The target is a chaperonin, with the sequence: MDVTAVFDFIIKPVGSRYNNSVDVDGKQLITNTRIESFKSVNKLAEVVAVPLFGETDIKVGDVIVIHHNVFRRFYDIKGRQKNSRSYFKEDLYFCSPDQIYLYKRDNKWNSYGDRCFVMPIKNKDQFKLSKEQKHIGILKYGNESLNGLEIIPGDVVGYKPYSEFEFIIDGQRLYCMKSNDIVIKYEYKGDEAEYNPSWAESGGGINKGS

The starting binder has the sequence: MTEEDLENMDLSELVQASLDFLVDAMDKYGLDEDEPDEFFYDLQSVEDERDVREVFEAIVDYTRQWIAEHF

Computed backbone of the complex, before any changes:
């Protein structure tokens, strides 16, 4: 019997809830007052039902990219594992519209909501400790908010330090952030080496975290 | 912990600081397990600095209310 939520999508993971089989001892983690890492949580889902309330371009059967809190394990303060508040039954989860970032249609990812995805730019200087330039990247998946500012995919952008979350999408590492975390648009003239990344190389971000 | 300190921390550091406060308050004042479990769930689920600030304020408010009722 099909069910539909009023305000949320109903989704299931594409594959398992976690991308690996490493089990974390939550009891030890909790007693040491540490929050478990969520990098291994599956962020890829299939839509089973769309909400009754509101309009959406997303359809049943679409593959979506979502926030890690939907599928992640949660623990109580004594270290006992709890179901996510998103858990419904079997392999089904409720997913808020604001937890959906992309949907796949016609083998192409489409923006959903006010998140964007940025490709890292490699450091060419072999003496840098990091292989990636800090706080700068190339917009891969934008949204309507950024389009309104004429910030479109392919643009080189600077973003607030510590605003980014790593995703692996189609085998590519991308950084997800909110539209308002984009703080600089660089003018690109043909070669990424010709971008002026001086603030990124010197550690000079444009907010407090530089 | 100051307001300026919070503004200079990344999300995971803010979450850890809030959890440390909660645990210290539990040890010091003997807080009821039910509400600390809910706060701990909330801290595990935060998405940004605003979420952490809201949870932290709720923890502080609960702790103050608990102290007023039991001490």
């Amino acid at each position: 019997m099909d069910v539909t939520a009023v305000f949320d999508f109903i989704i299931k993971p594409v594959g398992s809830r976690y991308n690996n089989s490493v089990d974390v001892d939550g009891k030890q983690l909790i007693t040491n007052t540490r929050i478990e890492s969520f990098k291994s949580v599956n962020k890829l889902a299939e839509v089973v039902a769309v909400p009754l309330f509101g309009e959406t371009d997303i359809k049943v059967g679409d593959v979506i990219v979502i926030h890690h809190n939907v599928f992640r394990r949660f623990y109580d303060i004594k270290g006992r594992q709890k179901n996510s508040r998103s858990y419904f039954k079997e392999d089904l989860y409720f997913c808020s519209p604001d937890q959906i970032y992309l949907y796949k249609r016609d083998n192409k990812w489409n923006s959903y909501g006010d998140r964007c995805f940025v490709m890292p730019i490699k450091n060419k200087d072999q003496f840098k400790l990091s292989k990636e330039q800090k706080h700068i990247g190339i917009l891969k998946y934008g949204n309507e908010s950024l389009n309104g500012l004429e910030i479109i995919p392919g643009d080189v952008v600077g973003y607030k330090p510590y605003s980014e979350f790593e995703f692996i999408i189609d085998g590519q590492r991308l950084y997800c952030m909110k539209s308002n975390d984009i703080v600089i648009k660089y003018e690109y003239k043909g070669d990424e080496a010709e971008y002026n990344p001086s603030w990124a190389e010197s550690g000079g971000g444009i907010n407090k975290g530089s | 912990m100051t307001e300026e300190d919070l503004e200079n921390m990344d999300l995971s550091e803010l979450v850890q600081a809030s959890l440390d406060f909660l645990v210290d308050a539990m040890d010091k004042y003997g807080l009821d397990e039910d509400e600390p479990d809910e706060f701990f769930y909330d801290l595990q689920s935060v998405e940004d600095e605003r979420d952490v600030r809201e949870v932290f304020e709720a923890i502080v408010d609960y702790t103050r209310q608990w102290i007023a009722e039991h001490f």

All structures and outcomes here are computed predictions, not measurements, and real binding may differ.

The first trial uses the starting binder as the reference. With E to K at position 47, the predicted affinity of the binder for the target falls. In the reference, this loop glutamate rests against target H67 and forms a salt bridge with target R115, whereas the variant cannot be placed reliably on the target. Lysine probably turns an attraction to the arginine into a repulsion. E47 is retained.

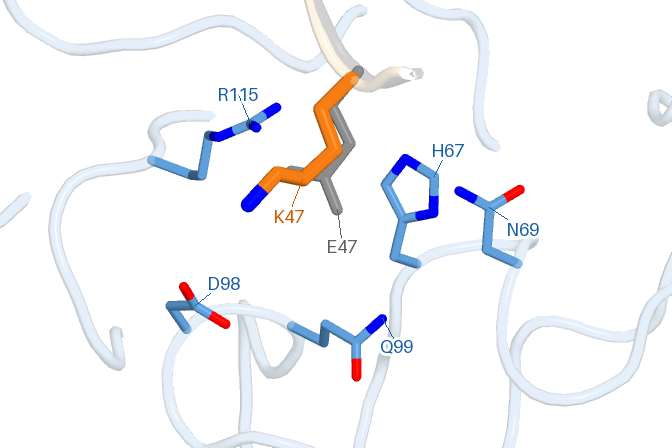
E to K at position 47, overlaid on the reference pose, with the old side chain in gray, the new one in orange and target residues including H67 and R115 in blue. Dashes in these pictures mark polar contacts in a single prediction; the description keeps to bonds found in a majority of the models.

According to the prediction, the variant with E to K at position 49 binds the target better than the reference. The glutamate, in helix 4, has no stable partner, and the lysine only grazes target Y162. The pose shifts, however: binder E3 and L6 reach Y162 and binder L11 meets target F38, while salt bridges to target K78 and R85 are lost. Removing the negative charge may favor this arrangement more than any contact of the lysine does. The variant becomes the reference.

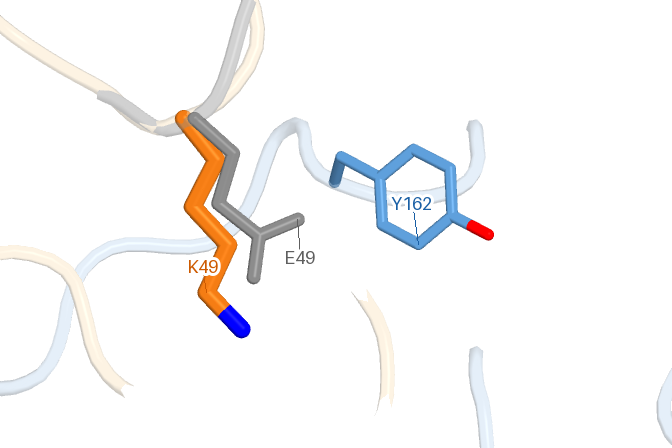
E to K at position 49 beside target Y162, with the earlier binder overlaid on the new pose.

It would seem that F to M at position 40 leaves predicted affinity for the target higher. Both side chains, projecting from helix 3, lie against target Y75, D76 and I77, but methionine exchanges target T33 for I35. Binder E33 regains its salt bridge with target K78, and binder D37 its hydrogen bond to the target I77 backbone, although hydrogen bonds to target N69 disappear. A flexible side chain may let the helix settle more comfortably than a rigid ring does. M40 is carried forward.

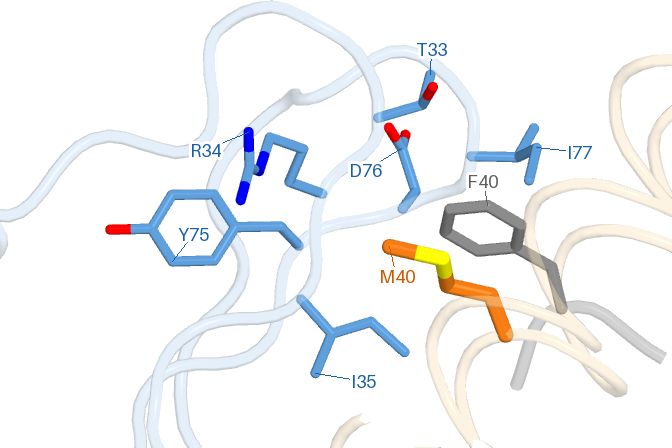
F to M at position 40 among target T33, I35, Y75, D76 and I77.

With E to Q at position 57, the computed affinity stays about where it was. Neither residue at this helix 4 site makes a lasting contact with the target, which probably explains why the charge matters little. The reference is unchanged.

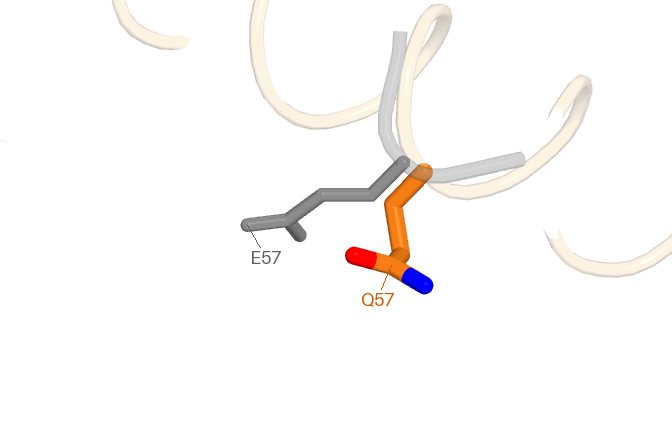
E to Q at position 57, with no target residue near enough to be drawn.

According to the prediction, the variant with E to F at position 47 binds far worse than the reference. The glutamate at this stage forms a hydrogen bond with target Y101 as well as its salt bridge with target R115. Phenylalanine can supply neither, and no dependable binding pose emerges. Together with the lysine result, this suggests that the site needs a negative charge, for which hydrophobic bulk is no substitute. The replacement is discarded.

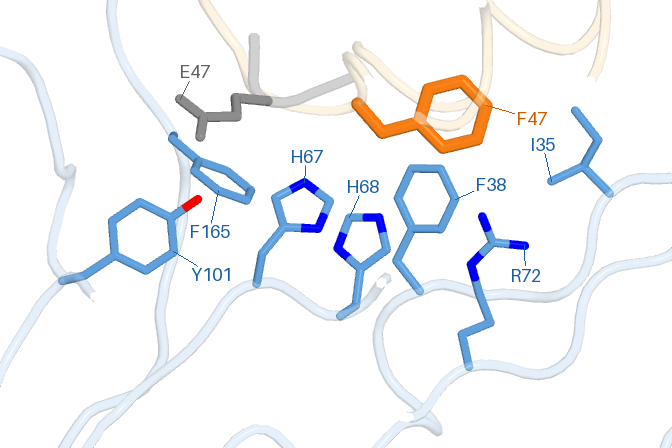
E to F at position 47, overlaid on the reference pose, near target F38, H67, Y101 and F165.

It would seem that L to W at position 22 leaves modelled affinity lower. Both residues, in helix 2, only brush target I77. Binder S12 gains a contact with target F38, but binder E33 loses its salt bridge with target K78, and binder M40 parts from target D76. The large indole may disturb helix 3 without adding useful contact of its own. L22 stays.

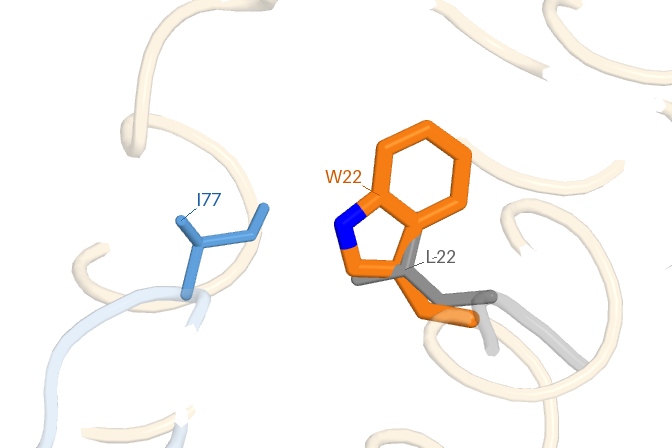
L to W at position 22 beside target I77.

With D to N at position 48, the predicted affinity rises. In this loop, aspartate touches only target S163, whereas asparagine also meets target Y162 and forms a hydrogen bond with the S163 backbone. Nearby, the backbones of binder R50 and target Y162 become hydrogen bonded. Unlike a carboxylate, the amide can donate a hydrogen bond, which plausibly draws the two segments together. N48 enters the reference.

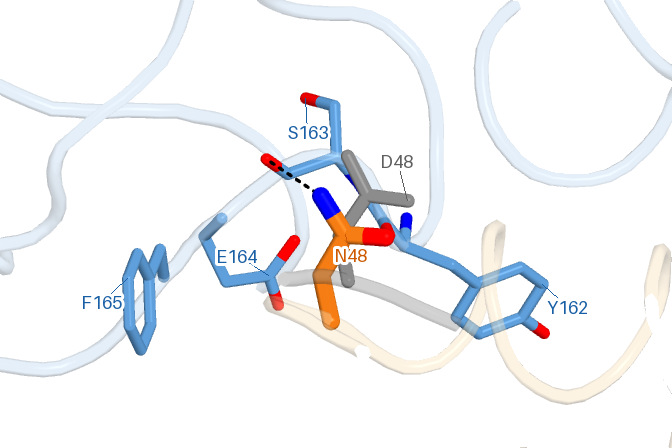
D to N at position 48 alongside target Y162, S163, E164 and F165.

According to the prediction, the variant with D to Q at position 20 binds much as the reference does. This helix 2 position engages no target residue consistently in either form, so its length and charge appear to matter little. D20 is kept.

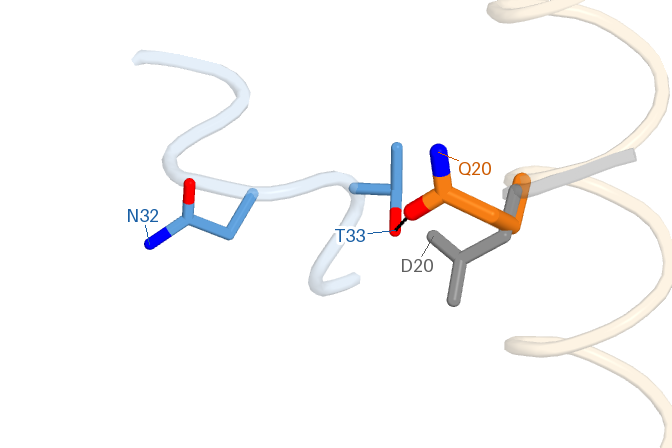
D to Q at position 20 near target N32 and T33.

It would seem that R to G at position 53 leaves expected affinity about where it was. The arginine, in helix 4, makes only glancing contact with target Y162, and glycine has no stable contact. Elsewhere, the binder gains contacts with target F38 and F165 and gives up others with target T33 and R34, changes that may offset each other. The reference stands.

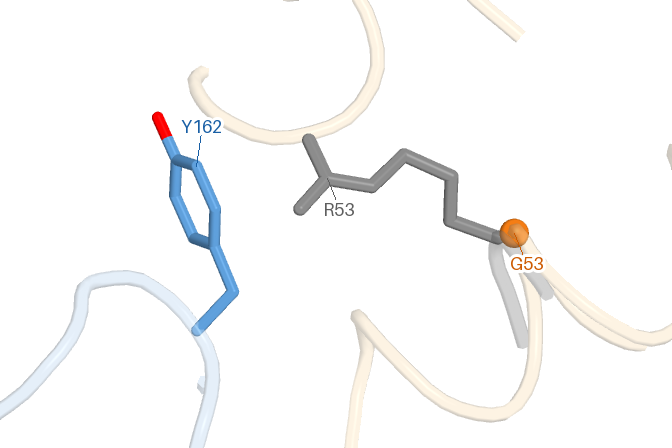
R to G at position 53 near target Y162.

With S to D at position 12, the modelled affinity of the binder rises. The serine, in helix 2, has no regular partner, but aspartate sits against target S37 and forms hydrogen bonds with it and with the backbone of target F38. Binder V15 also reaches F38, though binder E38 loses a salt bridge with target R85. The short carboxylate seems well placed to anchor the helix to this target loop. The variant becomes the reference.

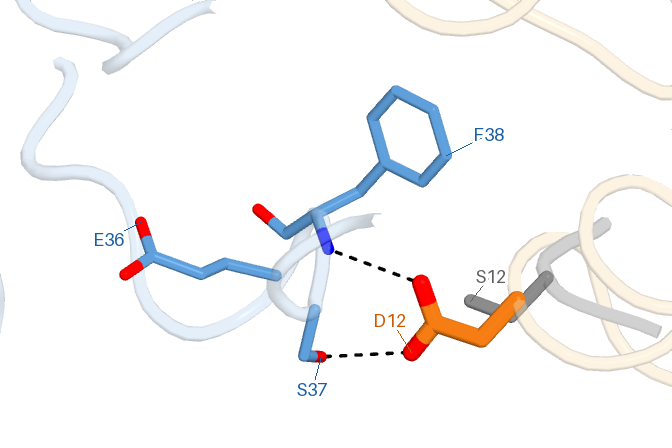
S to D at position 12 beside target E36, S37 and F38.

According to the prediction, the variant with P to A at position 36 binds better than the reference. Proline scarcely reaches target I77, whereas alanine nestles against it. Binder E33 and E38 gain salt bridges with target R80 and R85, respectively, while binder M40 loses contact with target I35 and Y75. Alanine frees the backbone from the proline ring and may let helix 3 sit better against the target. A36 is carried forward.

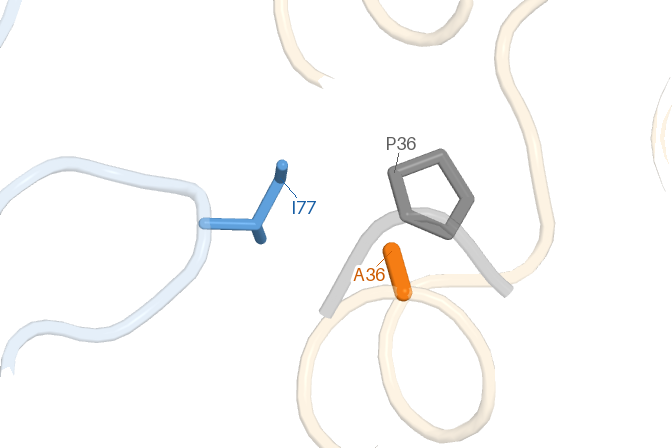
P to A at position 36 next to target I77.

It would seem that V to Y at position 46 leaves predicted affinity essentially unchanged. The loop valine touches target F38, and its backbone forms a hydrogen bond with target H68. Tyrosine keeps both interactions, leans on H68 and adds a backbone hydrogen bond to target H67. However, binder D12 and V15 lose their contacts with F38, so the larger ring may cost as much as it adds. V46 is retained.

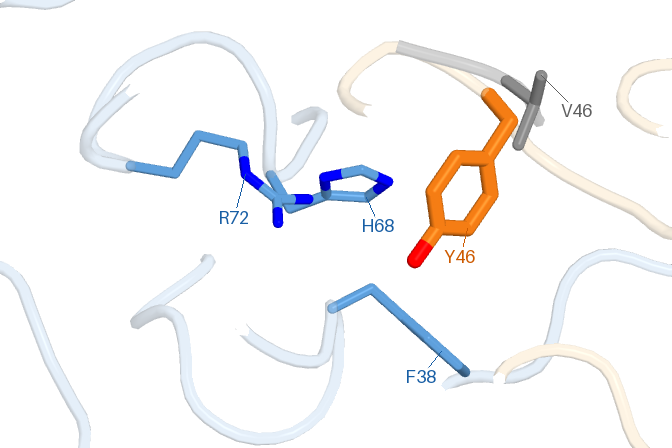
V to Y at position 46 among target F38, H68 and R72.

With V to I at position 46, the computed affinity again stays about level. Isoleucine reproduces the contact with target F38 and the backbone hydrogen bond to target H68, and its extra carbon finds no new partner. Binder E47 loses its hydrogen bond to target Y101 at no evident cost. The replacement is not adopted.

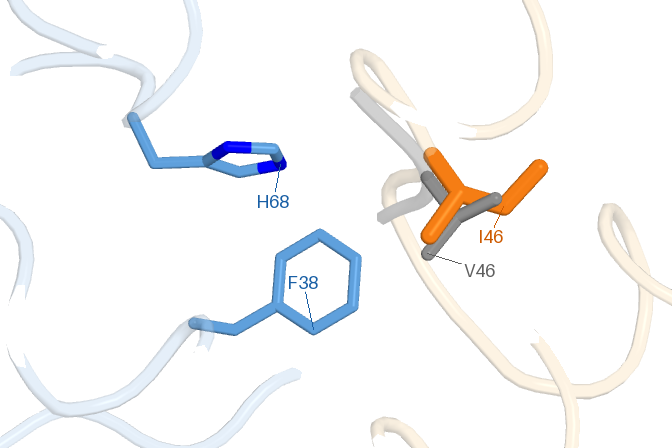
V to I at position 46 beside target F38 and H68.

According to the prediction, the variant with D to E at position 12 binds worse than the reference. Glutamate preserves the hydrogen bonds to target S37 and F38, so the local contacts do not explain the drop. Further away, binder L11, V46 and E47 lose interactions with target F165, H68 and H67, respectively, while binder Q44 gains others with target H68 and R72. The longer side chain may hold the same partners only by displacing the binder. D12 stays.

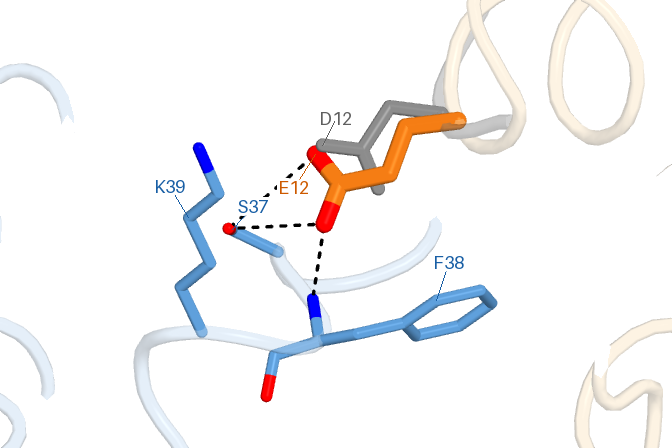
D to E at position 12 beside target S37, F38 and K39.

It would seem that K to G at position 49 leaves modelled affinity about where it was. The lysine now lies against target Y162, which glycine hardly reaches. That contact thus appears dispensable, supporting the inference that the earlier gain here comes from removing glutamate. The reference keeps K49.

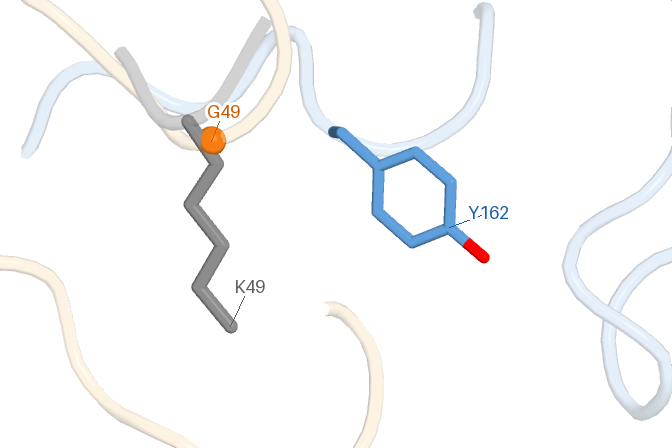
K to G at position 49 near target Y162.

With E to R at position 7, the expected affinity holds roughly steady. The glutamate, in helix 1, forms a salt bridge with target K134 and a hydrogen bond with target Y162, while arginine merely skims Y162. The contacts do not explain why these losses are tolerated, but a modelled salt bridge is evidently not always an important one. E7 remains.

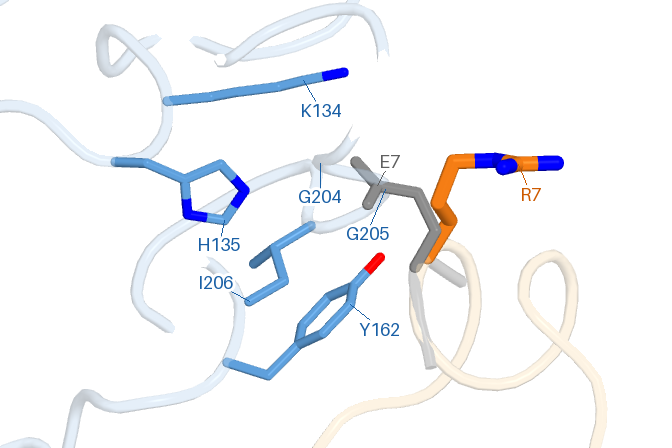
E to R at position 7 near target K134, H135 and Y162.

According to the prediction, the variant with E to D at position 47 binds about as well as the reference. Aspartate loses the hydrogen bond to target Y101 but keeps the one to target H67 and the salt bridge with target R115. Set beside the lysine and phenylalanine results, this suggests that charge matters more here than length. The reference is unchanged.

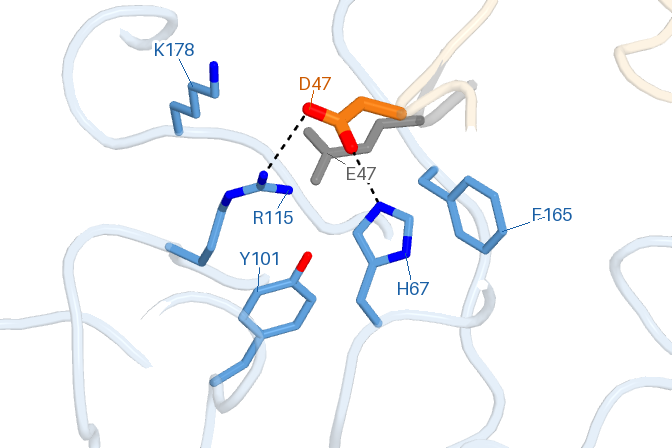
E to D at position 47 among target H67, Y101 and R115.

It would seem that L to I at position 6 leaves predicted affinity much the same. Both isomers rest against target Y162 from helix 1, so the ring apparently accepts either branching pattern. L6 is kept.

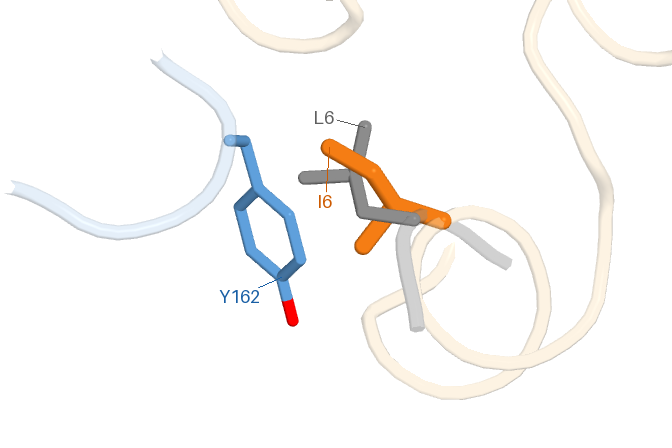
L to I at position 6 beside target Y162.

The best design of the series combines S to D at position 12, P to A at position 36, F to M at position 40, D to N at position 48 and E to K at position 49. It is predicted to bind far better than the starting binder, and its interface is modelled with confidence. Its sequence is: MTEEDLENMDLDELVQASLDFLVDAMDKYGLDEDEADEFMYDLQSVENKRDVREVFEAIVDYTRQWIAEHF

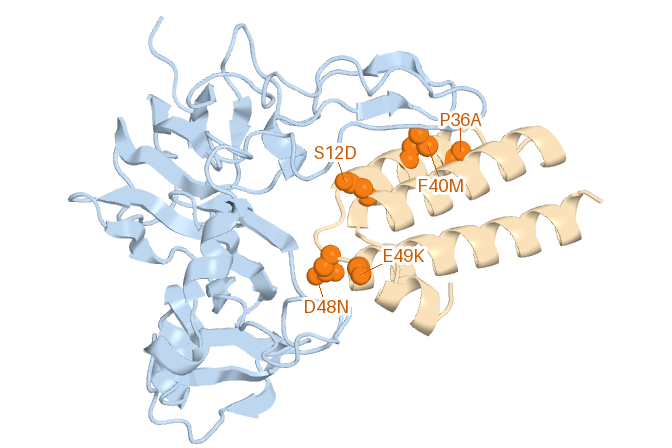
The final complex, with the target in pale blue, the binder in pale orange and the side chains that differ from the start as orange spheres.

The predictions favor a binder with an acid, E or D, at position 47, facing target R115 and H67. They also favor a short aspartate at position 12 for target S37 and F38, and a neutral amide at position 48 for target Y162 and S163. Around target I77, they prefer a small alanine at binder position 36 and a flexible methionine at position 40, to proline and phenylalanine respectively. An aliphatic residue suffices at binder position 46, against target F38, and at position 6, against target Y162. The modelled interface also includes nonpolar contacts from binder L11, V15 and Y41, and salt bridges from binder E33 and E38 to target K78, R80 and R85, although no trial tests these positions directly.

The predictions argue against lysine and especially phenylalanine at binder position 47, tryptophan at position 22, and glutamate at positions 12 and 49. Binder positions 7, 20, 53 and 57 tolerate the replacements tried. Larger side chains at positions 12, 22 and 46 bring no predicted gain over D, L and V, so the target appears to reward residues that fit their site while leaving neighboring contacts intact.